# Reading a minibinder's interface with an Aspergillus hemolysin

Our target was an aegerolysin type hemolysin from Aspergillus: MAERAEAQWVHIRVVNSLSFDTLSVRNTWLGWGKFHKEGNKSAEIPVSDINALRAPPGGSFNVFACGRAHSPSGTEGSFDVYNGDVRVAYIYWDCPWGSKRNQFRVERIVDDYWVETGYWNQSGGAIGSVTVEIGRRDRAIRSSL

We started from this 71-residue minibinder: VNPERDREDLDSAAEYMAAYLAEARREGAEQGRSEPSPEAMRQLAEAERGFMKNFPEYRRRRAEHEARRAQ

A model of the two together, with the target as the first chain:
Amino acid sequence: MAERAEAQWVHIRVVNSLSFDTLSVRNTWLGWGKFHKEGNKSAEIPVSDINALRAPPGGSFNVFACGRAHSPSGTEGSFDVYNGDVRVAYIYWDCPWGSKRNQFRVERIVDDYWVETGYWNQSGGAIGSVTVEIGRRDRAIRSSL
Amino acid sequence: VNPERDREDLDSAAEYMAAYLAEARREGAEQGRSEPSPEAMRQLAEAERGFMKNFPEYRRRRAEHEARRAQ
């Protein structure tokens, strides 16, 4: 039973395809489950550690969450991705226990950016590992260069 | 303030409890017993108690989160 609860999990890799700017995390919310260290579902980390994540230009950061052992729940949560003081994306996940489908939503907040979401498992198990890549949208000025 | 989400959470917990009990009964029957082991019943009770303790706090946190997002 304990393994089954932690079997509801998500790994979110946010890839920063900006040339000069660092992406950061704000407003992390955990509804169900726990955040944990890579490769160690027993090493729980607090929301403040997620809010401290950064991806330098061309880099990435990773978020790991799963259900709690001995709990009748999976994992649900969200966070915002920022470039400086500009909120560029919102990322939400719901990996419920039981027969319900998974949810993974990525909302692009500002038209200046593009956001691409990789494959994720919609049902029958964990959401899995999902890549969310963020970059600067092509502009008429950039196109003319 | 999401009654549909509250219902979904409660339904999921009920499904978990039912699945746990069904598995405990199956394991007991394979061993020739007519009911689940006392240890399985204690674990089920602990899971239920934990959920009932945490659910009101989760509802508060979710309501606060939704309120902040609506701004």

Let's get our bearings. The site combined strands, carrying the target's Trp29, Trp32, Glu76 and Asp94, with loops around its Pro72 and Trp97 and its N-terminus. The binder laid two helices across this surface.

All structures and outcomes here were computed, so experiments might tell a different story. Each variant made one edit to the incumbent, the best design up to that point, and was compared with it.

## 1. Arg62Leu

On the binder's second helix, Arg62 rested against the target's Trp29. Arg62Leu was expected to weaken binding greatly. No reliable pose emerged, so we could only infer that leucine was a poor substitute for a long, positive side chain beside an aromatic ring.

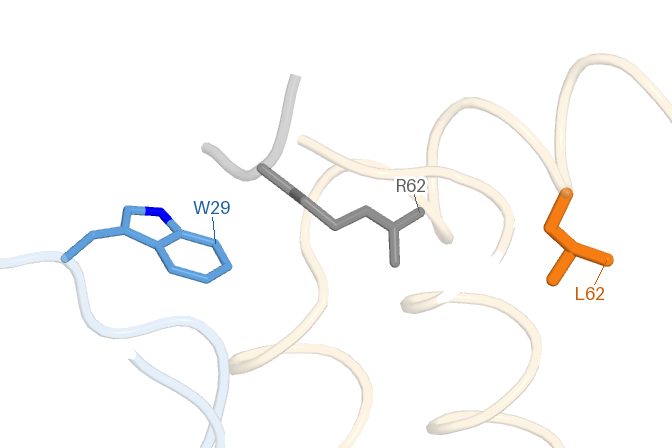
Arg62Leu overlaid on the earlier pose, with the old side chain gray, the new one orange and the target's Trp29 blue. Throughout, dashed lines are the polar contacts of just the one model drawn; the text counts only contacts that most of the models share.

## 2. Ala47Ile

Ala47, also on the second helix, only grazed the target's His70 and Pro72. The verdict on Ala47Ile: probably a much better binder. Isoleucine settled against His70, as did the binder's Gln43, suggesting that the larger hydrophobic group filled a gap beside this loop. This variant became the incumbent.

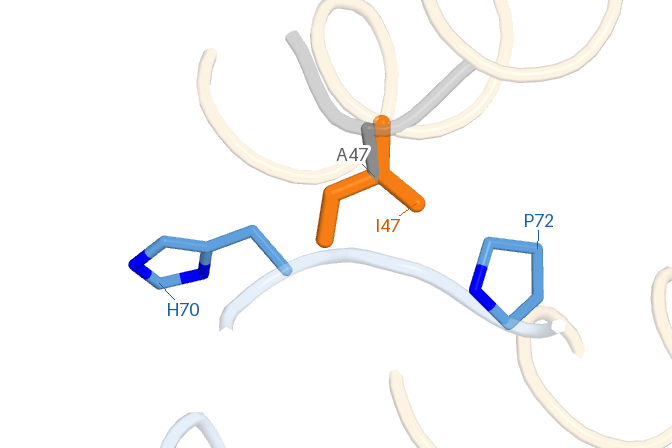
Ala47Ile with the target's His70 and Pro72.

## 3. Asp11Glu

On the first helix, Asp11 had no lasting contact with the target. Had the binder taken on Asp11Glu, the predicted result would have been essentially unchanged binding. Glutamate found no steady partner either, which probably explained the tie, and we kept aspartate.

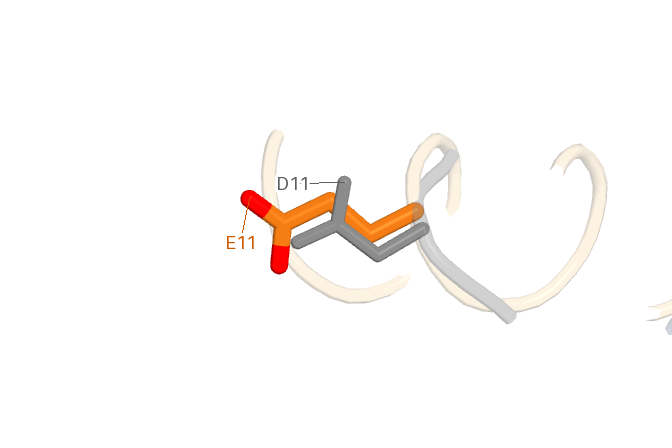
Asp11Glu, with no target residue near enough to draw.

## 4. Arg61Glu

From the second helix, Arg61 hydrogen-bonded to the target's backbone at Leu30 and Gly31. Arg61Glu was expected to weaken binding severely, and the variant could not be placed with confidence. Arginine donates hydrogen bonds to backbone carbonyls, a job that negatively charged glutamate presumably could not do.

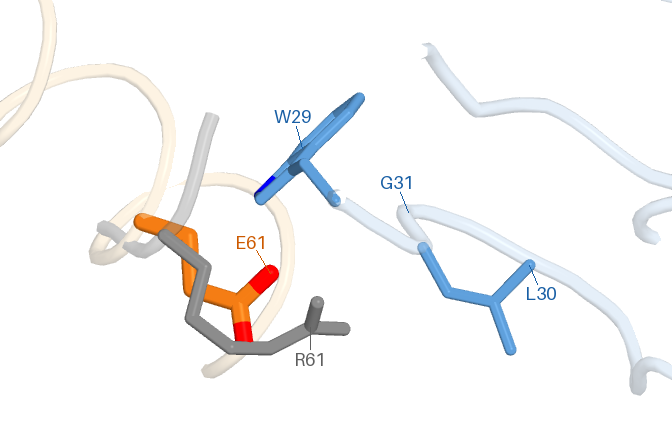
Arg61Glu overlaid on the earlier pose, with the target's Trp29, Leu30 and Gly31.

## 5. Glu15His

Glu15, on the first helix, touched the target's Trp97 and hydrogen-bonded to its Ser99 through both backbone and side chain. Glu15His came out as probably a worse binder. Histidine stayed against Trp97 but lost the Ser99 bonds, and the binder's Glu8 left the target's Lys100, likely loosening the hold on this loop.

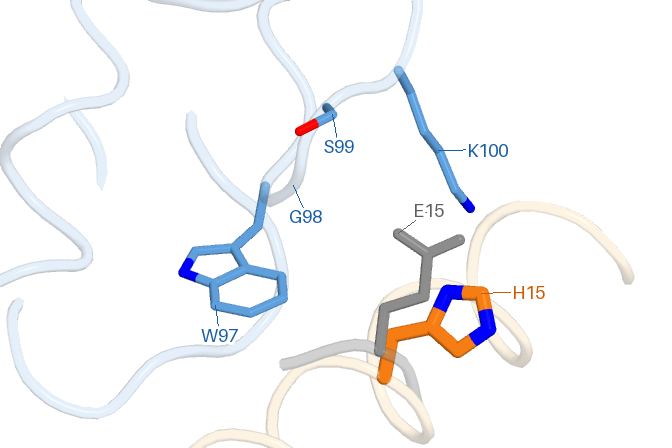
Glu15His with the target's Trp97, Gly98, Ser99 and Lys100.

## 6. Tyr16Met

Next door, Tyr16 nestled among the target's Ala5, Ser71, Pro72 and Trp97. With Tyr16Met, the modelled result was a large loss of binding. Methionine reached the same partners, although binder Glu23 parted from target Met1, and binder Gln43 from target His70. A flexible chain perhaps supported these loops less well than a broad, rigid ring.

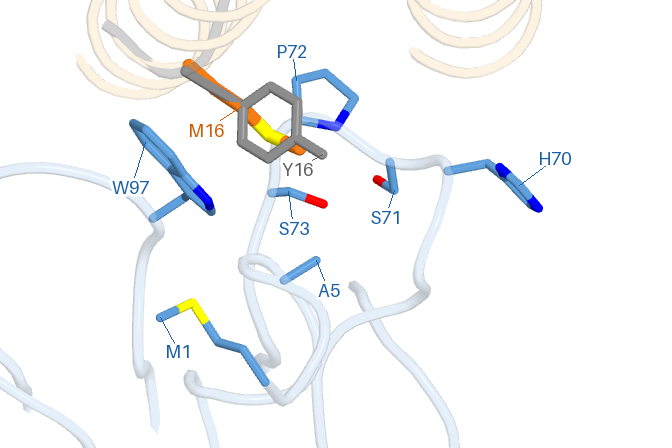
Tyr16Met amid target residues including Ala5, Ser71, Pro72 and Trp97.

## 7. Glu23Gln

Farther along the first helix, Glu23 leaned on the target's Met1. Glu23Gln was expected to leave binding about as it was. Glutamine made no persistent contact, suggesting that neither that touch nor the negative charge contributed much. The incumbent stayed.

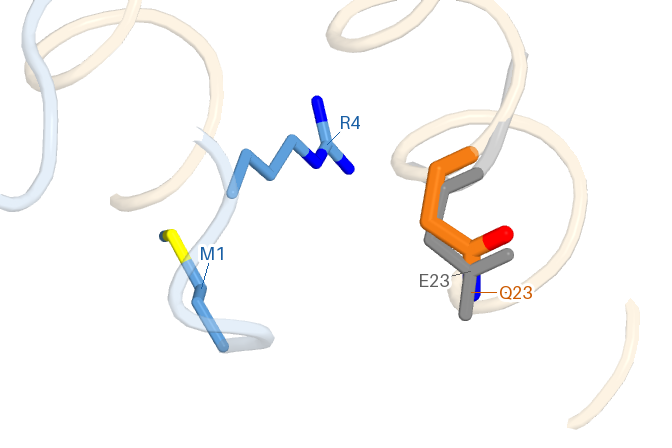
Glu23Gln with the target's Met1 and Arg4.

## 8. Tyr58Phe

Tyr58, on the second helix, lay against the target's Gly31, Trp32 and Glu76, hydrogen-bonding to the last. The call on Tyr58Phe: probably a far worse binder. The ring still met Gly31 and Trp32 but lost Glu76. New contacts, from binder Asp9 to target Trp32 and from binder Met17 and Ile47 to target Pro72, did not compensate. That pointed to the hydroxyl's bond as the important loss.

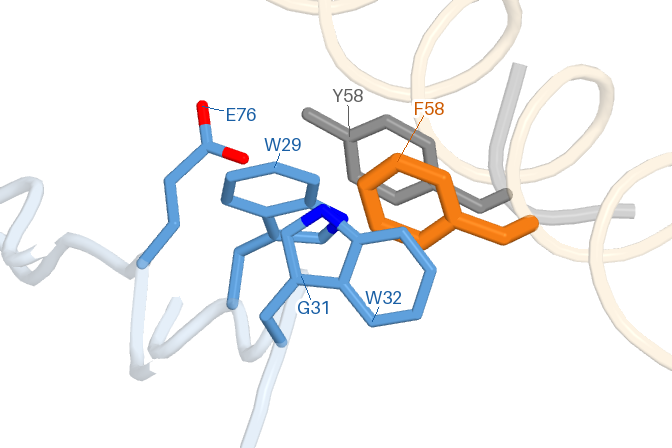
Tyr58Phe with the target's Trp29, Gly31, Trp32 and Glu76.

## 9. Arg61Tyr

Recall that the binder's Arg61 bonded to the backbone of the target's Leu30 and Gly31. Had the binder adopted Arg61Tyr, predicted binding would have fallen steeply. The pose changed, and tyrosine had no stable partner. Like glutamate, it apparently could not replace arginine's hydrogen bonds along the strand.

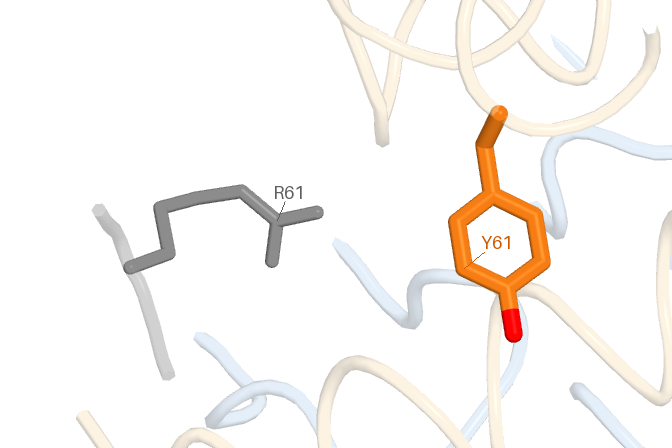
Arg61Tyr, with the old binder overlaid on the new pose and no target residue close enough to show.

## 10. Tyr20Leu

Tyr20, on the first helix, sat against the target's Met1. Tyr20Leu was expected to weaken binding. Leucine held no steady contact, and the binder's Gln43 slipped off the target's His70. Giving up Met1 with nothing in return was a plausible cause.

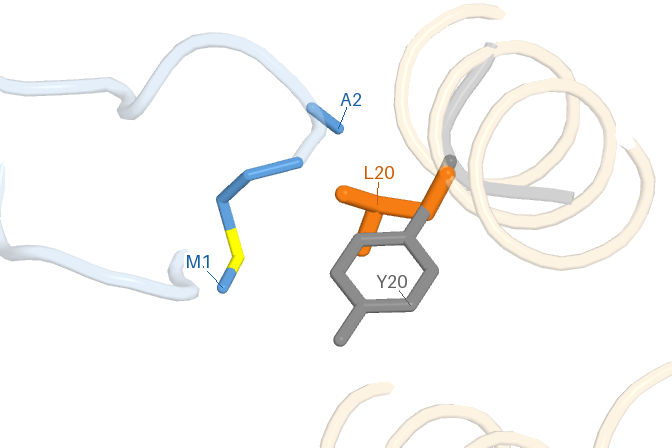
Tyr20Leu with the target's Met1 and Ala2.

## 11. Tyr16Val

We returned to the binder's Tyr16, lodged among the target's Ala5, Ser71, Pro72 and Trp97. Tyr16Val was judged probably a much worse binder. Valine kept only Pro72 and Trp97. The binder's Tyr20 and Glu23 picked up the target's Arg4, but Glu23 and Gln43 lost the same contacts as with methionine. Both replacements suggested that this spot needed the reach and flat face of a ring.

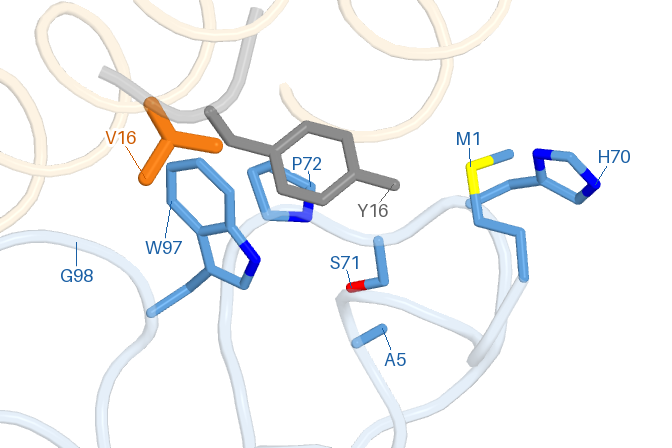
Tyr16Val amid target residues including Ala5, Ser71, Pro72 and Trp97.

## 12. Asp9Phe

Asp9, on the first helix, just brushed the target's Trp32. With Asp9Phe, the computed result was a large loss of binding. Phenylalanine did press against Trp32, but binder Glu8 lost target Lys100, and binder Glu15 lost its bonds to target Ser99. The added bulk may have pushed the helix away from that loop.

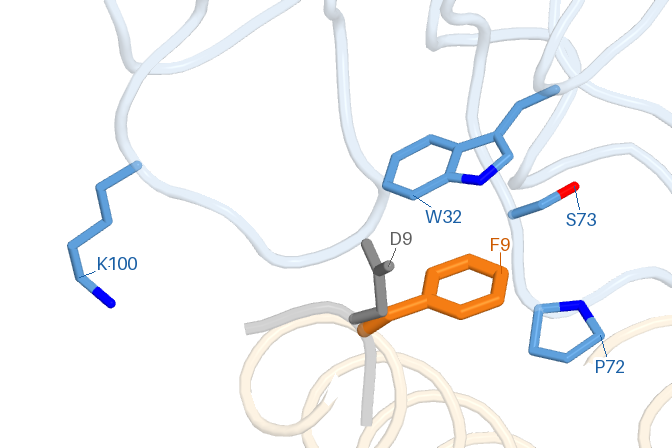
Asp9Phe with the target's Trp32, Pro72, Ser73 and Lys100.

## 13. His65Val

His65, on the second helix, touched the target's Trp29 and hydrogen-bonded to its Ser78 and Tyr90. His65Val was expected to weaken binding sharply. There was no trustworthy pose to inspect, but valine offered neither a ring nor side-chain hydrogen bonds, a likely handicap here.

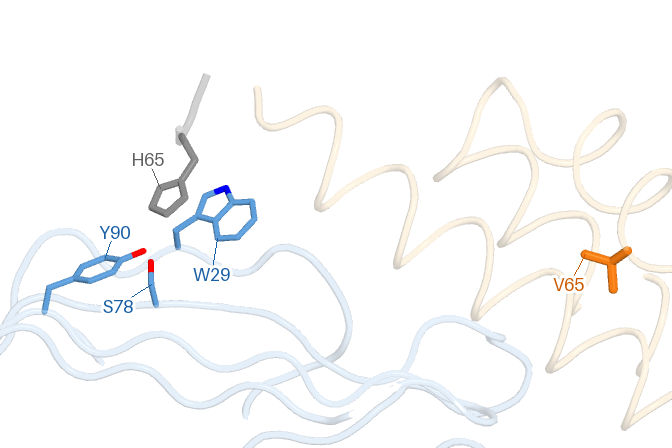
His65Val overlaid on the earlier pose, with the target's Trp29, Ser78 and Tyr90.

## 14. Tyr20Glu

The binder's Tyr20, remember, rested on the target's Met1. The reading for Tyr20Glu: probably a neutral change. Glutamate kept Met1 and formed a salt bridge to the target's Arg4, which the binder's Tyr16 now touched too. As with leucine, binder Gln43 lost target His70, but here the new contacts may have covered the cost. We kept tyrosine.

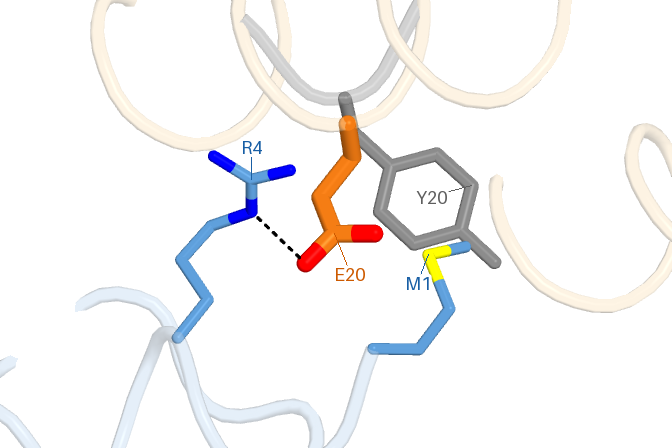
Tyr20Glu with the target's Met1 and Arg4.

## 15. Arg5Lys

Early in the first helix, Arg5 formed salt bridges with the target's Glu76 and Asp94 and a hydrogen bond with its Tyr92. When the binder took on Arg5Lys, the predicted result was an improvement in binding.

Lysine kept both bridges but dropped Tyr92. Binder Asp9 gained a hydrogen bond to target Trp32, and binder Tyr58 reached target Trp29, although binder Glu8 drew near the like-charged Asp94. The more compact positive group perhaps let its neighbours settle closer. This variant, carrying Ala47Ile+Arg5Lys, became the incumbent.

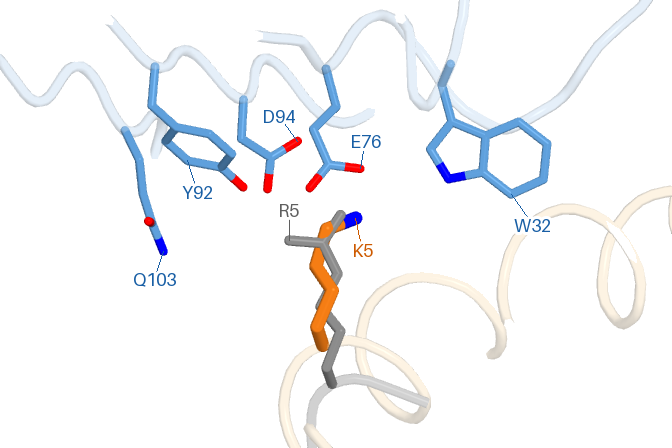
Arg5Lys with target residues including Trp32, Glu76, Tyr92 and Asp94.

## 16. Asp11Glu

In this incumbent, the binder's Asp11 skimmed the target's Lys100. Asp11Glu was expected to leave binding much as it was. Glutamate now reached Lys100 and formed a salt bridge, but such pairs often gain little when water competes, as it may have here. The edit was not retained.

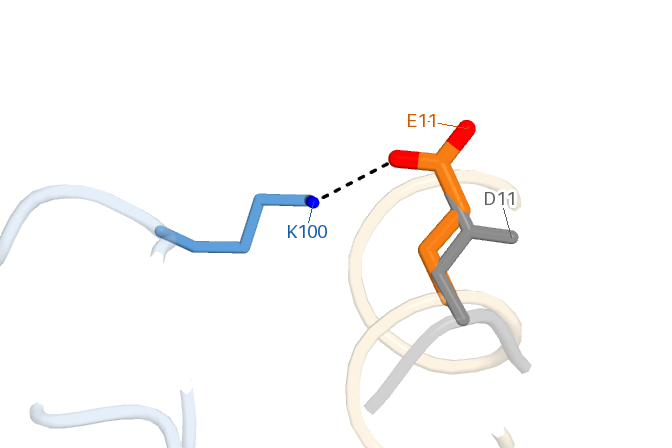
Asp11Glu with the target's Lys100.

## 17. Glu23Lys

The binder's Glu23 still lay against the target's Met1. The verdict on Glu23Lys: probably a far worse binder. No dependable pose was found. Since removing the charge with glutamine had been tolerated, the trouble may have been the added positive charge, possibly repelled by the target's Arg4.

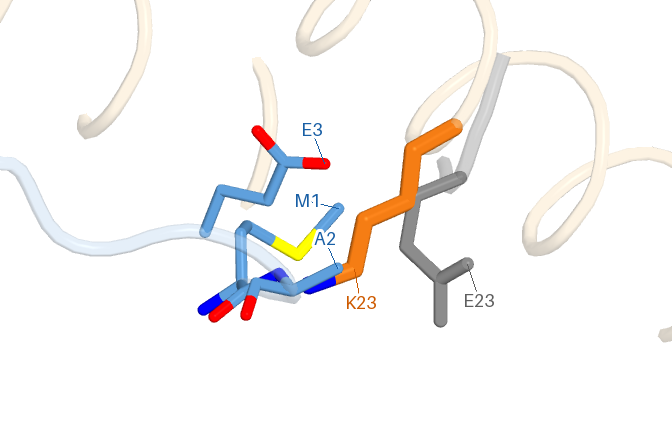
Glu23Lys overlaid on the earlier pose, with the target's Met1, Ala2 and Glu3.

## 18. Asp11Ser

Again we had the binder's Asp11, in faint contact with the target's Lys100. Had the binder taken on Asp11Ser, modelled binding would have hardly changed. Serine hydrogen-bonded to Lys100, yet neither length nor charge seemed to matter much here. Aspartate stayed.

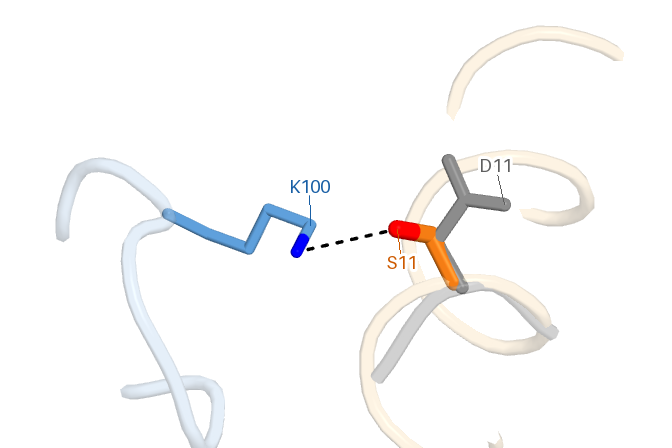
Asp11Ser with the target's Lys100.

## 19. Glu23Val

This edit replaced the binder's Glu23, resting on the target's Met1, with a small hydrophobic residue. Glu23Val was expected to leave binding about the same. Valine preserved that contact, supporting the idea that uncharged residues were acceptable here. The incumbent stood.

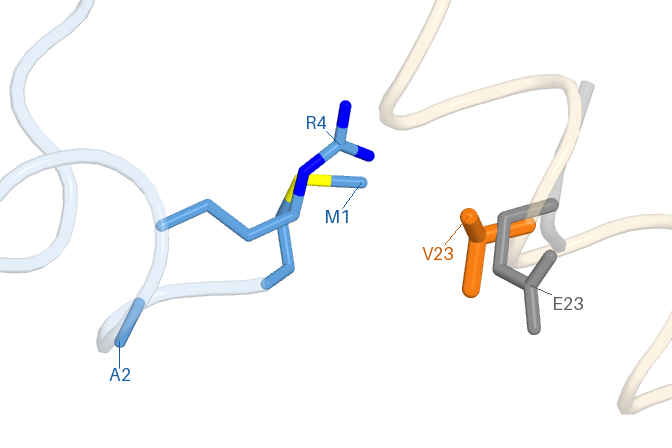
Glu23Val with the target's Met1, Ala2 and Arg4.

## What the predictions favored

The best design overall carried Arg5Lys+Ala47Ile and was predicted to bind far better than the start, with a confidently modelled interface. Here is its sequence: VNPEKDREDLDSAAEYMAAYLAEARREGAEQGRSEPSPEAMRQLAEIERGFMKNFPEYRRRRAEHEARRAQ

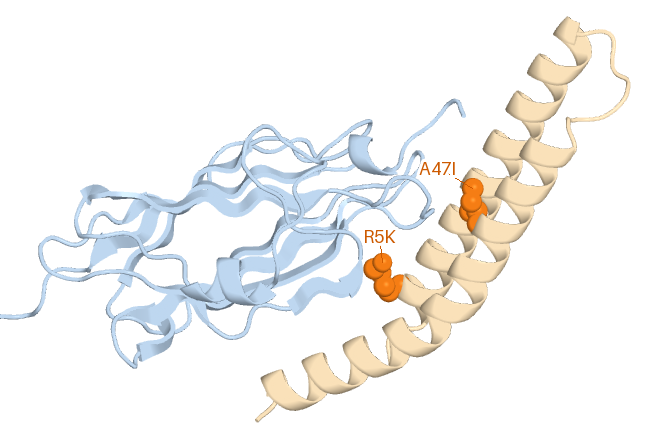
The final complex, with the target pale blue, the binder pale orange and the Arg5Lys+Ala47Ile side chains as orange spheres.

So what did this target want? Along its strands, the predictions favored side chains offering hydrogen bonds as well as packing. On the binder's second helix, that meant Tyr58 with its hydroxyl on target Glu76, Arg61 bonding to the target's backbone, and Arg62 and His65 against target Trp29. Earlier on that helix, the hydrophobic bulk of Ile47 suited target His70.

On the first helix, they favored lysine at position 5 for the target's Glu76 and Asp94, glutamate at 15 beside its Trp97 loop, and tyrosine's ring at 16 against its Pro72 and Trp97. Binder position 20 accepted tyrosine or glutamate, both of which reached the target's N-terminus, while position 11 tolerated each polar residue tried.

They argued against a bulky ring at binder position 9, leucine at 20, a positive charge at 23, and trading the interface's rings and hydrogen-bond donors for simple hydrophobic side chains.